# A minibinder against an ASCH domain-containing protein from Morganellaceae

Target sequence: MSIYINALSILYPAVTNIIEKKKNVEIRSWYPQQIPLYNLLLVENNVYLKNDEDIDMDATAVAIVDVFSINCWTLQDFRNQSDEITLNREWKDNYYMWDIRNVRILNKSFKCYAKKGIYQLEIDKPEMLQYHV

Starting binder, 77 residues: NILEEKRAKAEKEIKRQKAQYNAVKTDDDFSPEDIIKLQKMLIEMDKLYNKAKYDEVMKVVNEFIKFVLSKISDYQQ

Here is the predicted structure of the unmutated complex.
């Protein structure tokens, strides 16, 4: 029986950095209206998704996280952050830090499509979302 | 064996960056000079891969990734 989960697409290699605990925030120019977000599936896409209709058909679901808080991304934050967080990007005003918590690495990553932003993904079998406690 | 693992990783990363190149080559965030720079990095990846210098392929892959991320206007990290 299939289930639906909210997924967040993140361009390679940011999810790897989150899993390796080198990155604990996601930085975006936007944020969801409702916080906290529980059980957000992280999908690592291979190619930049610029337009709303863009899809990466060969992305990988890797982990489930929670997002507890969102704060403005200040210049001071940027200056104190590592390359693994900023990915060598420049600081910009009106960007937000999403606090990533409770990282749960899937027992087995799986291929799926990635859409821009947060989207619903249909999972064929609930056991695909199993992880170690 | 370690050498085959490195070869397979390099091959996978080259394919990923070629797909990324195709996605961004028409994007107005990238100047013609930027696109030429990306093309040269892809050529260098292939040259190093053909010489079995897989660790050096990965260095160029990382440079390619950093360059693309520095140019895109939307921080989808």

In the starting complex, the binder's helix 1 lies along the target's loop residues Tyr12, Asn46, Val47 and Tyr48, and the acidic loop that follows pairs with target Lys50. Helix 3 meets target Tyr12, Leu87 and Asn88, and the C-terminal tail reaches target Tyr48 and Lys116. Every structure and change in binding described here is computed, and none is measured.

## Helix 1 and the target's Tyr12 and Tyr48

The first variant combines E13N and Q20L. Binder Glu13 hydrogen-bonds to and packs against target Tyr12, while binder Gln20 rests on target Val47 and hydrogen-bonds to the Tyr48 backbone. Predicted affinity falls sharply. The model cannot place the binder reliably, so either mutation could be responsible.

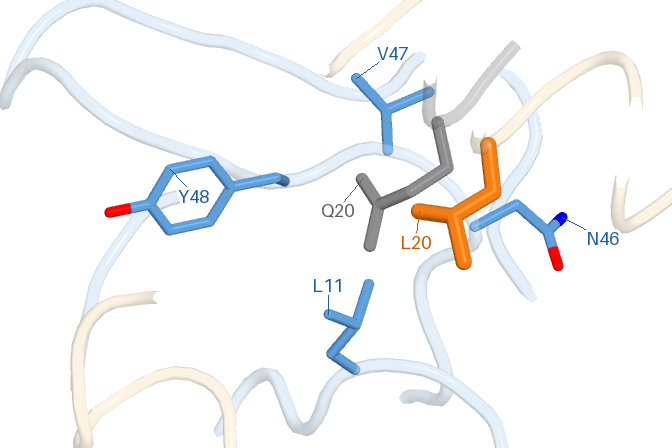
Q20L near target Leu11, Asn46, Val47 and Tyr48, with the old side chain gray, the new one orange and target residues blue. Dashes in these pictures mark polar contacts in a single prediction; a bond that most other predictions lack is treated as absent in the text.

E13R reverses the charge beside target Tyr12, and the accompanying D27A removes a salt bridge to target Lys50. This variant is predicted to bind worse, again without a dependable structure. Both mutations remove negative charge, which may matter near a lysine, but their effects cannot be separated.

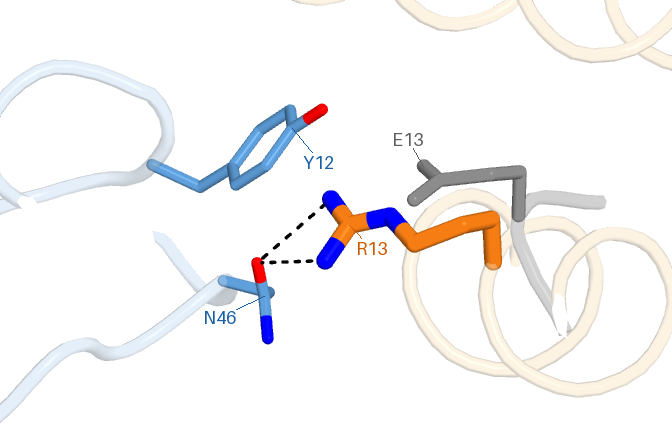
E13R beside target Tyr12 and Asn46.

Next come Q20L, V24I and S73Y together. Besides Gln20, they replace binder Val24, which leans on target Tyr48, and binder Ser73, which only grazes it. The calculation strongly disfavors the set and settles on no clear arrangement. Crowding around Tyr48 is one possible cause.

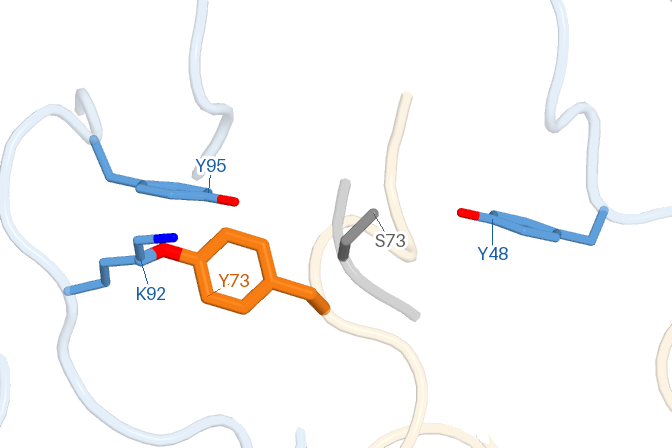
S73Y with target Tyr48, Lys92 and Tyr95.

## The C-terminal tail and nearby helix positions

I72L, Y75W and Q77N all alter the tail. Binder Ile72 packs against target Tyr48, binder Tyr75 has no steady partner, and binder Gln77 brushes the target around Leu11 and Arg28. Predicted affinity rises, and this variant becomes the running best.

Leu72 keeps the Tyr48 contact, Asn77 touches only lightly, and Trp75 lies against target Thr86, Leu87 and Arg89. Binder Ser73 gains a backbone hydrogen bond to target Lys92, while binder Gln76 leaves target Lys116. Burial of the large indole is a plausible reason, although this variant does not isolate it.

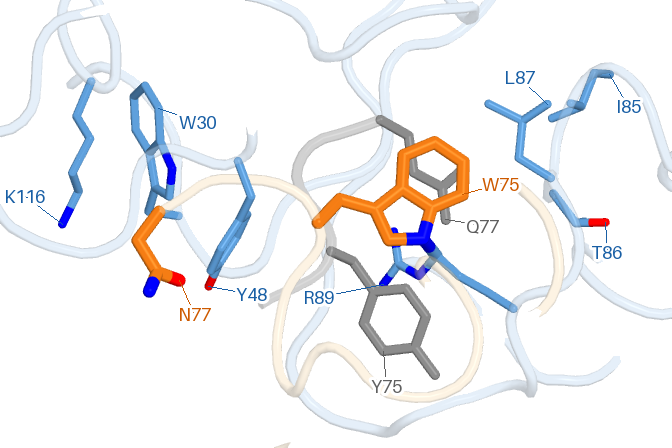
Q77N and Y75W near target Trp30, Thr86, Leu87, Arg89 and Lys116, with the old binder laid onto the new pose.

Q20Y is paired with D74L. Binder Gln20 hydrogen-bonds to the backbone of target Tyr48, and binder Asp74 bonds to the same residue through its own backbone. Predicted affinity decreases steeply. No reliable complex emerges, so the contacts offer no explanation.

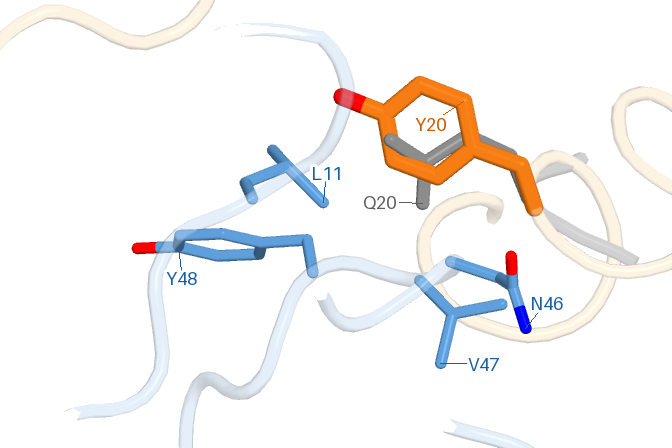
Q20Y near target Leu11, Asn46, Val47 and Tyr48, with the variant laid onto the earlier design's pose.

A19L and Q20I change two binder residues facing target Val47, of which Ala19 hardly touches it, and W75L replaces the indole lying against target Thr86, Leu87 and Arg89. The combination is predicted to bind much worse, and its placement is uncertain. Added bulk on helix 1 and lost bulk in the tail could each contribute.

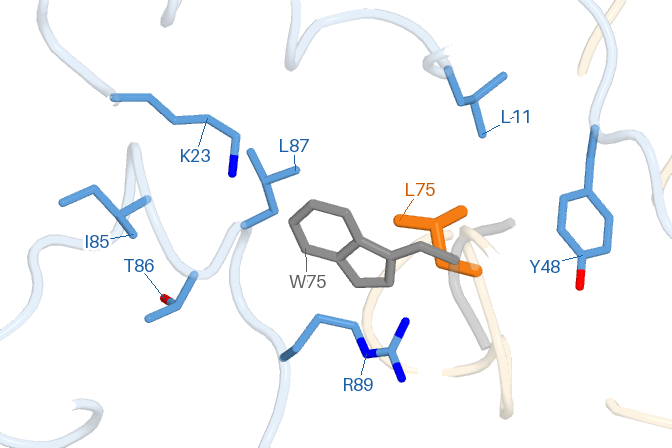
W75L near target Ile85, Thr86, Leu87 and Arg89.

## Helix 3 and the target's Leu11 and Leu87

L69Y is a single mutation of the helix 3 leucine that packs against target Leu87. The calculation favors it, and it is carried forward. Tyr69 keeps Leu87, adds packing against target Leu11 and Arg89, and hydrogen-bonds to the target backbone at Leu11 and Tyr12. Tyrosine probably suits this spot because its ring spans the nonpolar surface and delivers a hydroxyl to the main chain beyond.

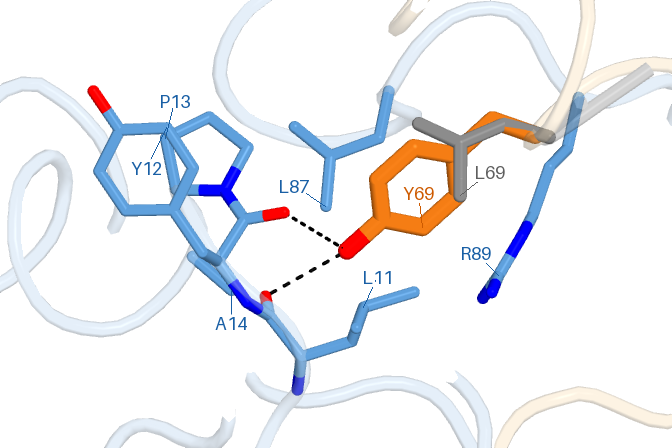
L69Y among target Leu11, Tyr12, Pro13, Leu87 and Arg89.

Y69H shortens that side chain, while E13G removes the glutamate bonded to target Tyr12. Predicted affinity falls. Gly13 makes no lasting contact. His69 still packs against target Leu11 and Leu87, but it loses Arg89 and bonds to the Leu87 backbone in place of Leu11 and Tyr12. Its shorter reach may be costly, as may a glycine within a helix.

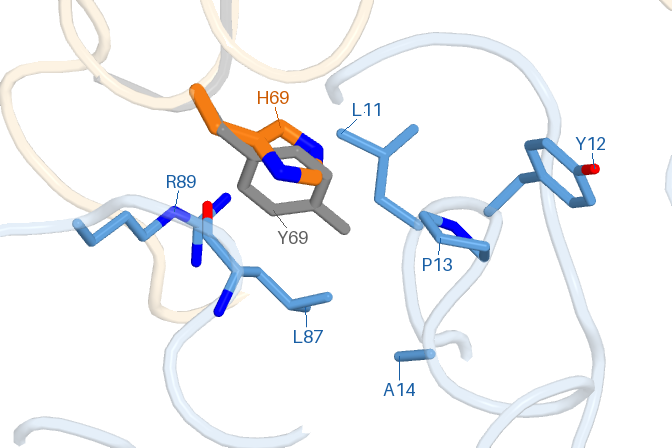
Y69H among target Leu11, Tyr12, Pro13, Leu87 and Arg89.

## The tail between the target's Arg28 and Tyr95

In the running best, binder Trp75 now sits in a pocket formed by target Ile27, Trp73, Arg89 and Tyr95. With W75Y alone, predicted affinity decreases. Tyr75 touches the same residues and even adds a hydrogen bond to the target Glu90 backbone, although binder Asp74 loses its bond to target Tyr48. The smaller ring presumably fills the pocket less completely.

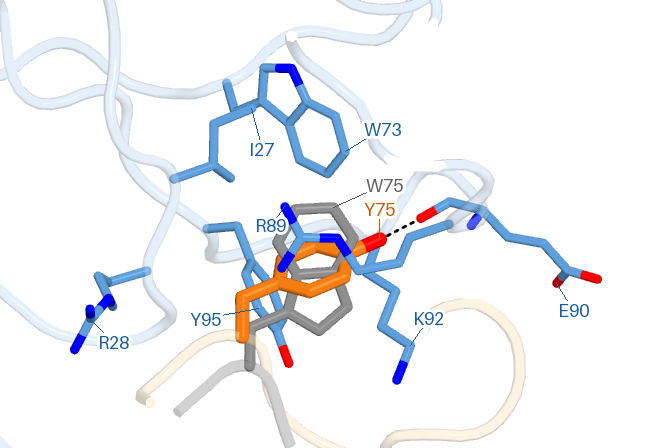
W75Y with target Ile27, Trp73, Arg89, Glu90 and Tyr95.

S70G and Q76D follow. Binder Ser70 just grazes target Asn88, whereas binder Gln76 packs against target Leu11 and hydrogen-bonds to Arg28. Predicted affinity increases substantially, making this the running best.

Asp76 packs against target Arg28 and Ser29 and hydrogen-bonds to both the side chain and backbone of Ser29. Binder Trp75 gains packing on target Phe78 and a hydrogen bond to the Glu90 backbone. A short carboxylate is well suited to such donors, but Gly70, itself scarcely in contact, may also help by letting the end of the helix turn differently.

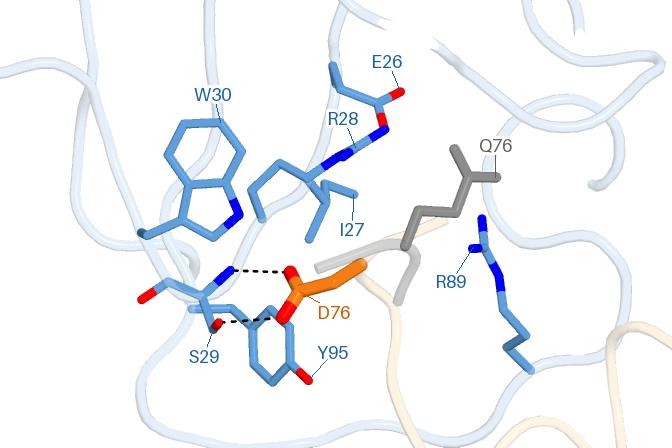
Q76D near target Ile27, Arg28, Ser29 and Trp30.

K66W and D74Y introduce aromatic rings. Binder Lys66 forms a salt bridge with target Asp83 and contacts Asn88, while binder Asp74 skims target Arg89, Lys92 and Tyr95. This pair is heavily disfavored by the calculation. Trp66 packs against target Asp83, Leu87 and Asn88 but cannot pair charges, and the Tyr74 backbone bonds to target Tyr48. Binder Trp75 loses target Phe78 and Thr86, so a disturbed pocket may add to the cost of the missing salt bridge.

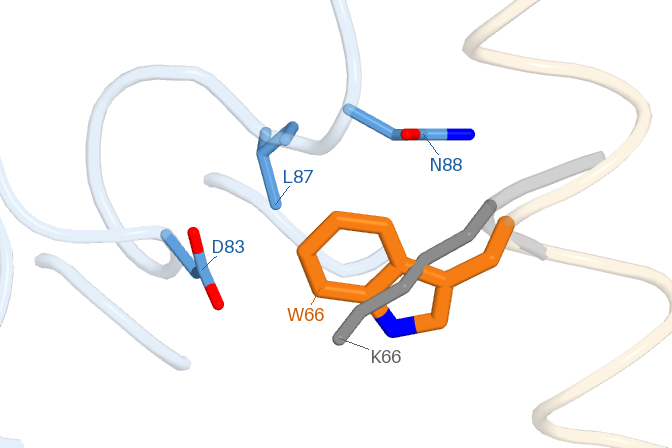
K66W beside target Asp83, Leu87 and Asn88.

W75Q alone replaces the indole, whose contacts in the running best include target Ile27, Trp73, Phe78, Thr86, Arg89 and Tyr95. Predicted affinity falls a long way. Gln75 retains only Arg89, and binder Asn77 loses its main-chain hydrogen bond with target Leu11. The tryptophan appears both to fill the pocket and to hold the rest of the tail in position.

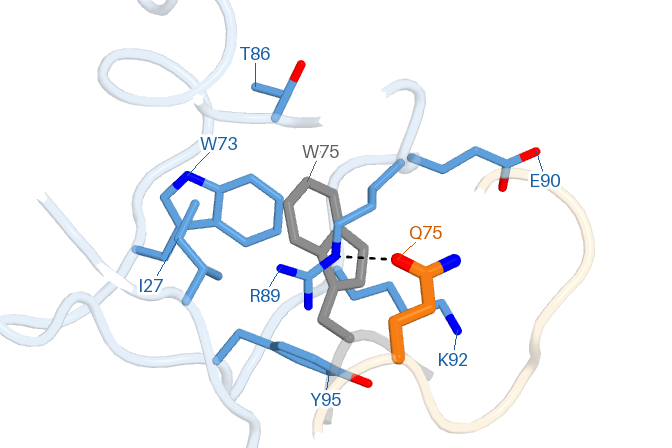
W75Q with target Ile27, Trp73, Thr86, Arg89 and Tyr95.

D74E, W75D and N77S change the lightly engaged Asp74, the pocket tryptophan and the binder's terminal Asn77, which contacts target Leu11, Tyr48 and Arg89. The variant is predicted to bind far worse. Glu74 finds a salt bridge with target Lys116, but Ser77 makes only glancing contacts. Asp75 moves to target Ser29 and Trp30, and binder Asp76 loses its Ser29 bonds. The tail seems to slip out of register, with the new polar contacts a poor exchange for the pocket.

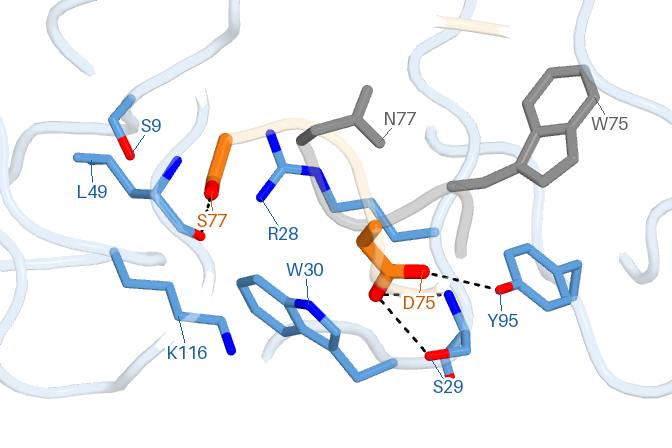
W75D and N77S near target Ser9, Arg28, Ser29, Trp30 and Lys116.

## The helical face and the tail together

Q20M replaces the glutamine that contacts target Val47 and the Tyr48 backbone, and D28S replaces an aspartate at the fringe of target Lys50. Predicted affinity is essentially unchanged, and the running best stays. Met20 packs against target Leu11, Val47 and Tyr48, while Ser28 has no steady partner. The glutamine's hydrogen bond therefore looks replaceable, and flexible methionine may fit where branched or aromatic side chains do not.

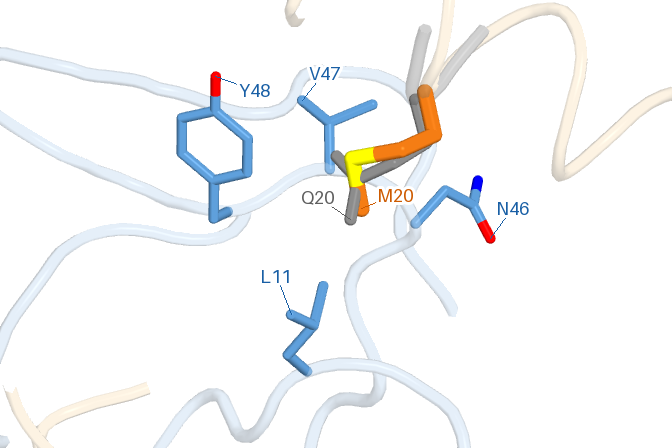
Q20M near target Leu11, Asn46, Val47 and Tyr48.

Y69L removes the tyrosine bonded to the target Leu11 backbone, and W75D removes the indole from its pocket. Together they cause a large decrease in predicted affinity. Leu69 keeps target Leu11 and Leu87 but loses the hydrogen bond and Arg89. Asp75 again turns to target Ser29, taking over a backbone bond from binder Asp76. Both aromatic losses probably contribute.

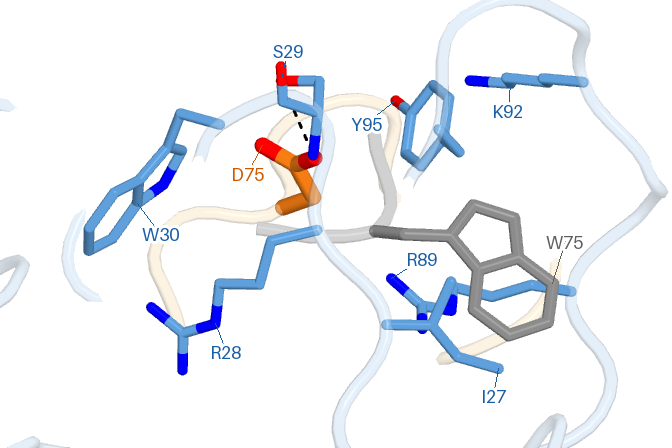
W75D near target Ile27, Arg28, Ser29, Arg89 and Tyr95.

F67E changes a helix 3 residue that hardly reaches target Asn88, and N77D changes the asparagine that bonds to target Leu11 and Arg89. The calculation disfavors the pair. Asp77 keeps the Leu11 main-chain bond and forms a salt bridge with Arg89, but it also sits close to target Glu26, where repulsion may outweigh that gain. Glu67 remains peripheral, though losing phenylalanine could affect the binder's own packing.

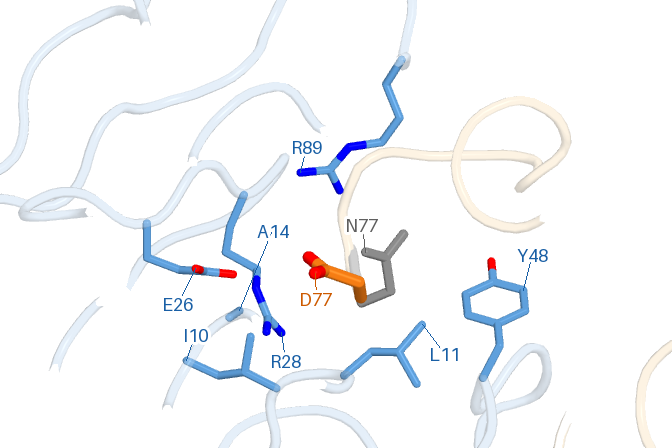
N77D near target Leu11, Glu26, Arg28, Tyr48 and Arg89.

E13N returns, this time with S73A. Binder Glu13 still engages target Tyr12, and the backbone of binder Ser73 bonds to target Lys92. The variant is predicted to bind better and becomes the running best.

Asn13 and Ala73 preserve those contacts, so the cause of the gain is unclear. Elsewhere, binder Gln20 and Ala23 shift their packing from target Val47 to Tyr48, and binder Asp27 gains a hydrogen bond to Tyr48. The result also casts suspicion on Q20L in the first variant, although the background differs.

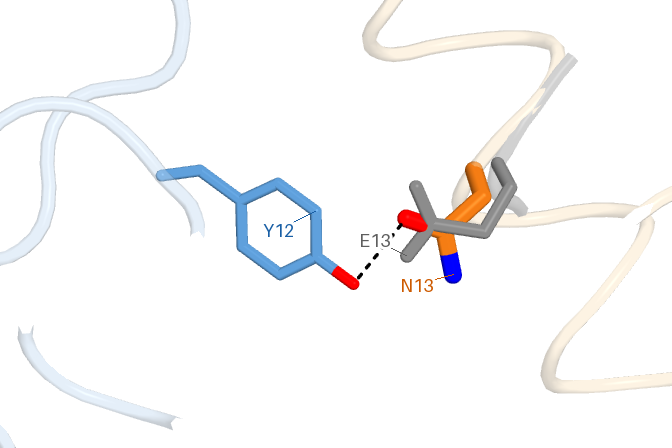
E13N beside target Tyr12.

V24I, D29Q and D76F come together. Binder Val24 now only brushes target Tyr48, binder Asp29 pairs with target Lys50, and binder Asp76 hydrogen-bonds to target Ser29. Predicted affinity falls markedly. Ile24 packs against Tyr48, but binder Gln20, Ala23 and Asp27 lose contacts there. Gln29 gives up the salt bridge, and Phe76 trades the Ser29 bonds for packing on target Ile27, Arg28 and Tyr95. The added nonpolar contact apparently cannot repay these losses.

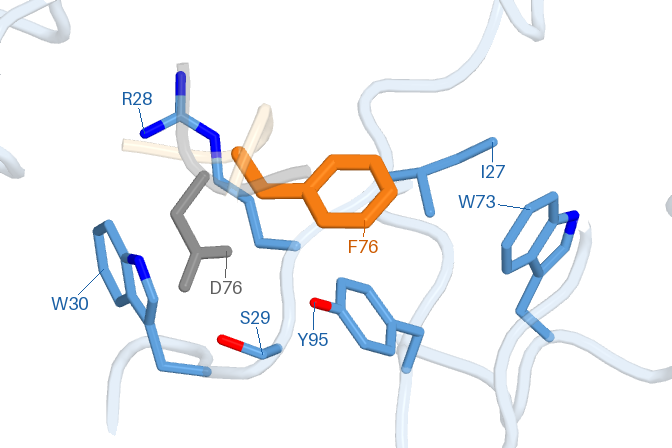
D76F near target Ile27, Arg28, Ser29, Trp30 and Tyr95.

Q17E alters a helix 1 glutamine that grazes target Tyr12, and W75R replaces the pocket tryptophan. This variant is strongly disfavored by the calculation. Glu17 hydrogen-bonds to Tyr12, while binder Asn13 loses its bond there. Arg75 abandons the pocket and merely skims target Tyr48 and Arg89. A positive charge probably suits neither the nonpolar lining nor the flanking target Arg89 and Lys92.

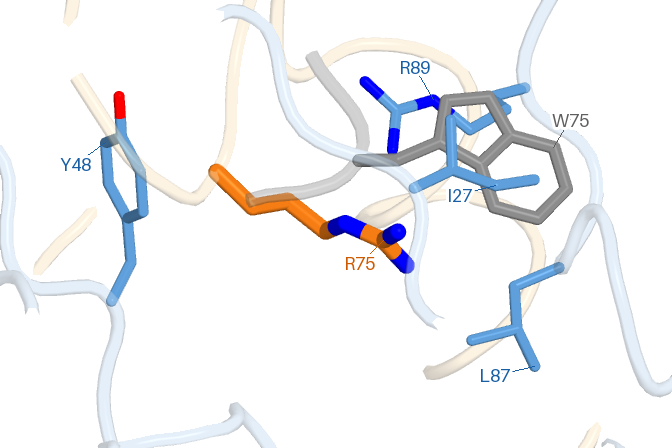
W75R near target Ile27, Tyr48, Leu87 and Arg89, with the old binder laid onto the new pose.

## What this target wants from a binder

The best design overall carries E13N, L69Y, S70G, I72L, S73A, Y75W, Q76D and Q77N. It is predicted to bind far better than the start, and its interface is modelled with confidence.

Final sequence: NILEEKRAKAEKNIKRQKAQYNAVKTDDDFSPEDIIKLQKMLIEMDKLYNKAKYDEVMKVVNEFIKFVYGKLADWDN

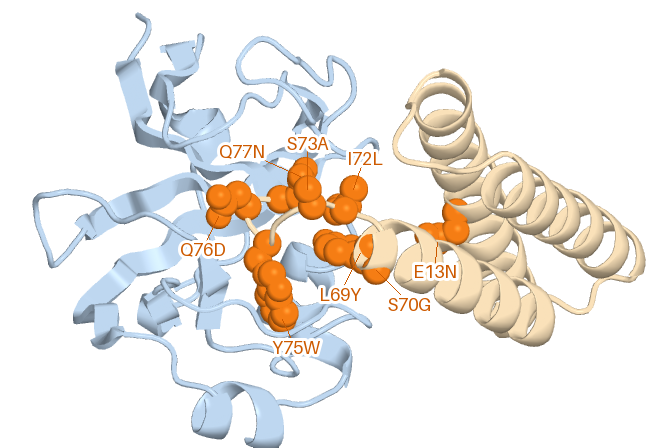
The whole final complex, with the target pale blue, the binder pale orange and side chains that differ from the start as orange spheres.

The predictions most clearly favor two aromatic anchors, each supported by single mutations. Binder position 75 wants tryptophan in the pocket lined by target Ile27, Trp73, Phe78 and Tyr95. Binder position 69 wants tyrosine, packed between target Leu11, Leu87 and Arg89 and bonded to the Leu11 backbone.

The other preferences rest on combined mutations and are less certain. The calculation favors aspartate at binder position 76 against target Ser29, alongside Gly70, and neutral asparagine at 77 near target Glu26. Binder Lys66 pairs with target Asp83, and binder Asp27 and Asp29 with target Lys50. Binder Asn13 engages target Tyr12, while binder Gln20 and Leu72 pack against target Tyr48, with methionine apparently tolerated at 20.

The predictions advise against smaller or charged residues at position 75, branched or aromatic residues at 20, a negative side chain at 77, and trading salt bridges or the Ser29 hydrogen bonds for nonpolar bulk.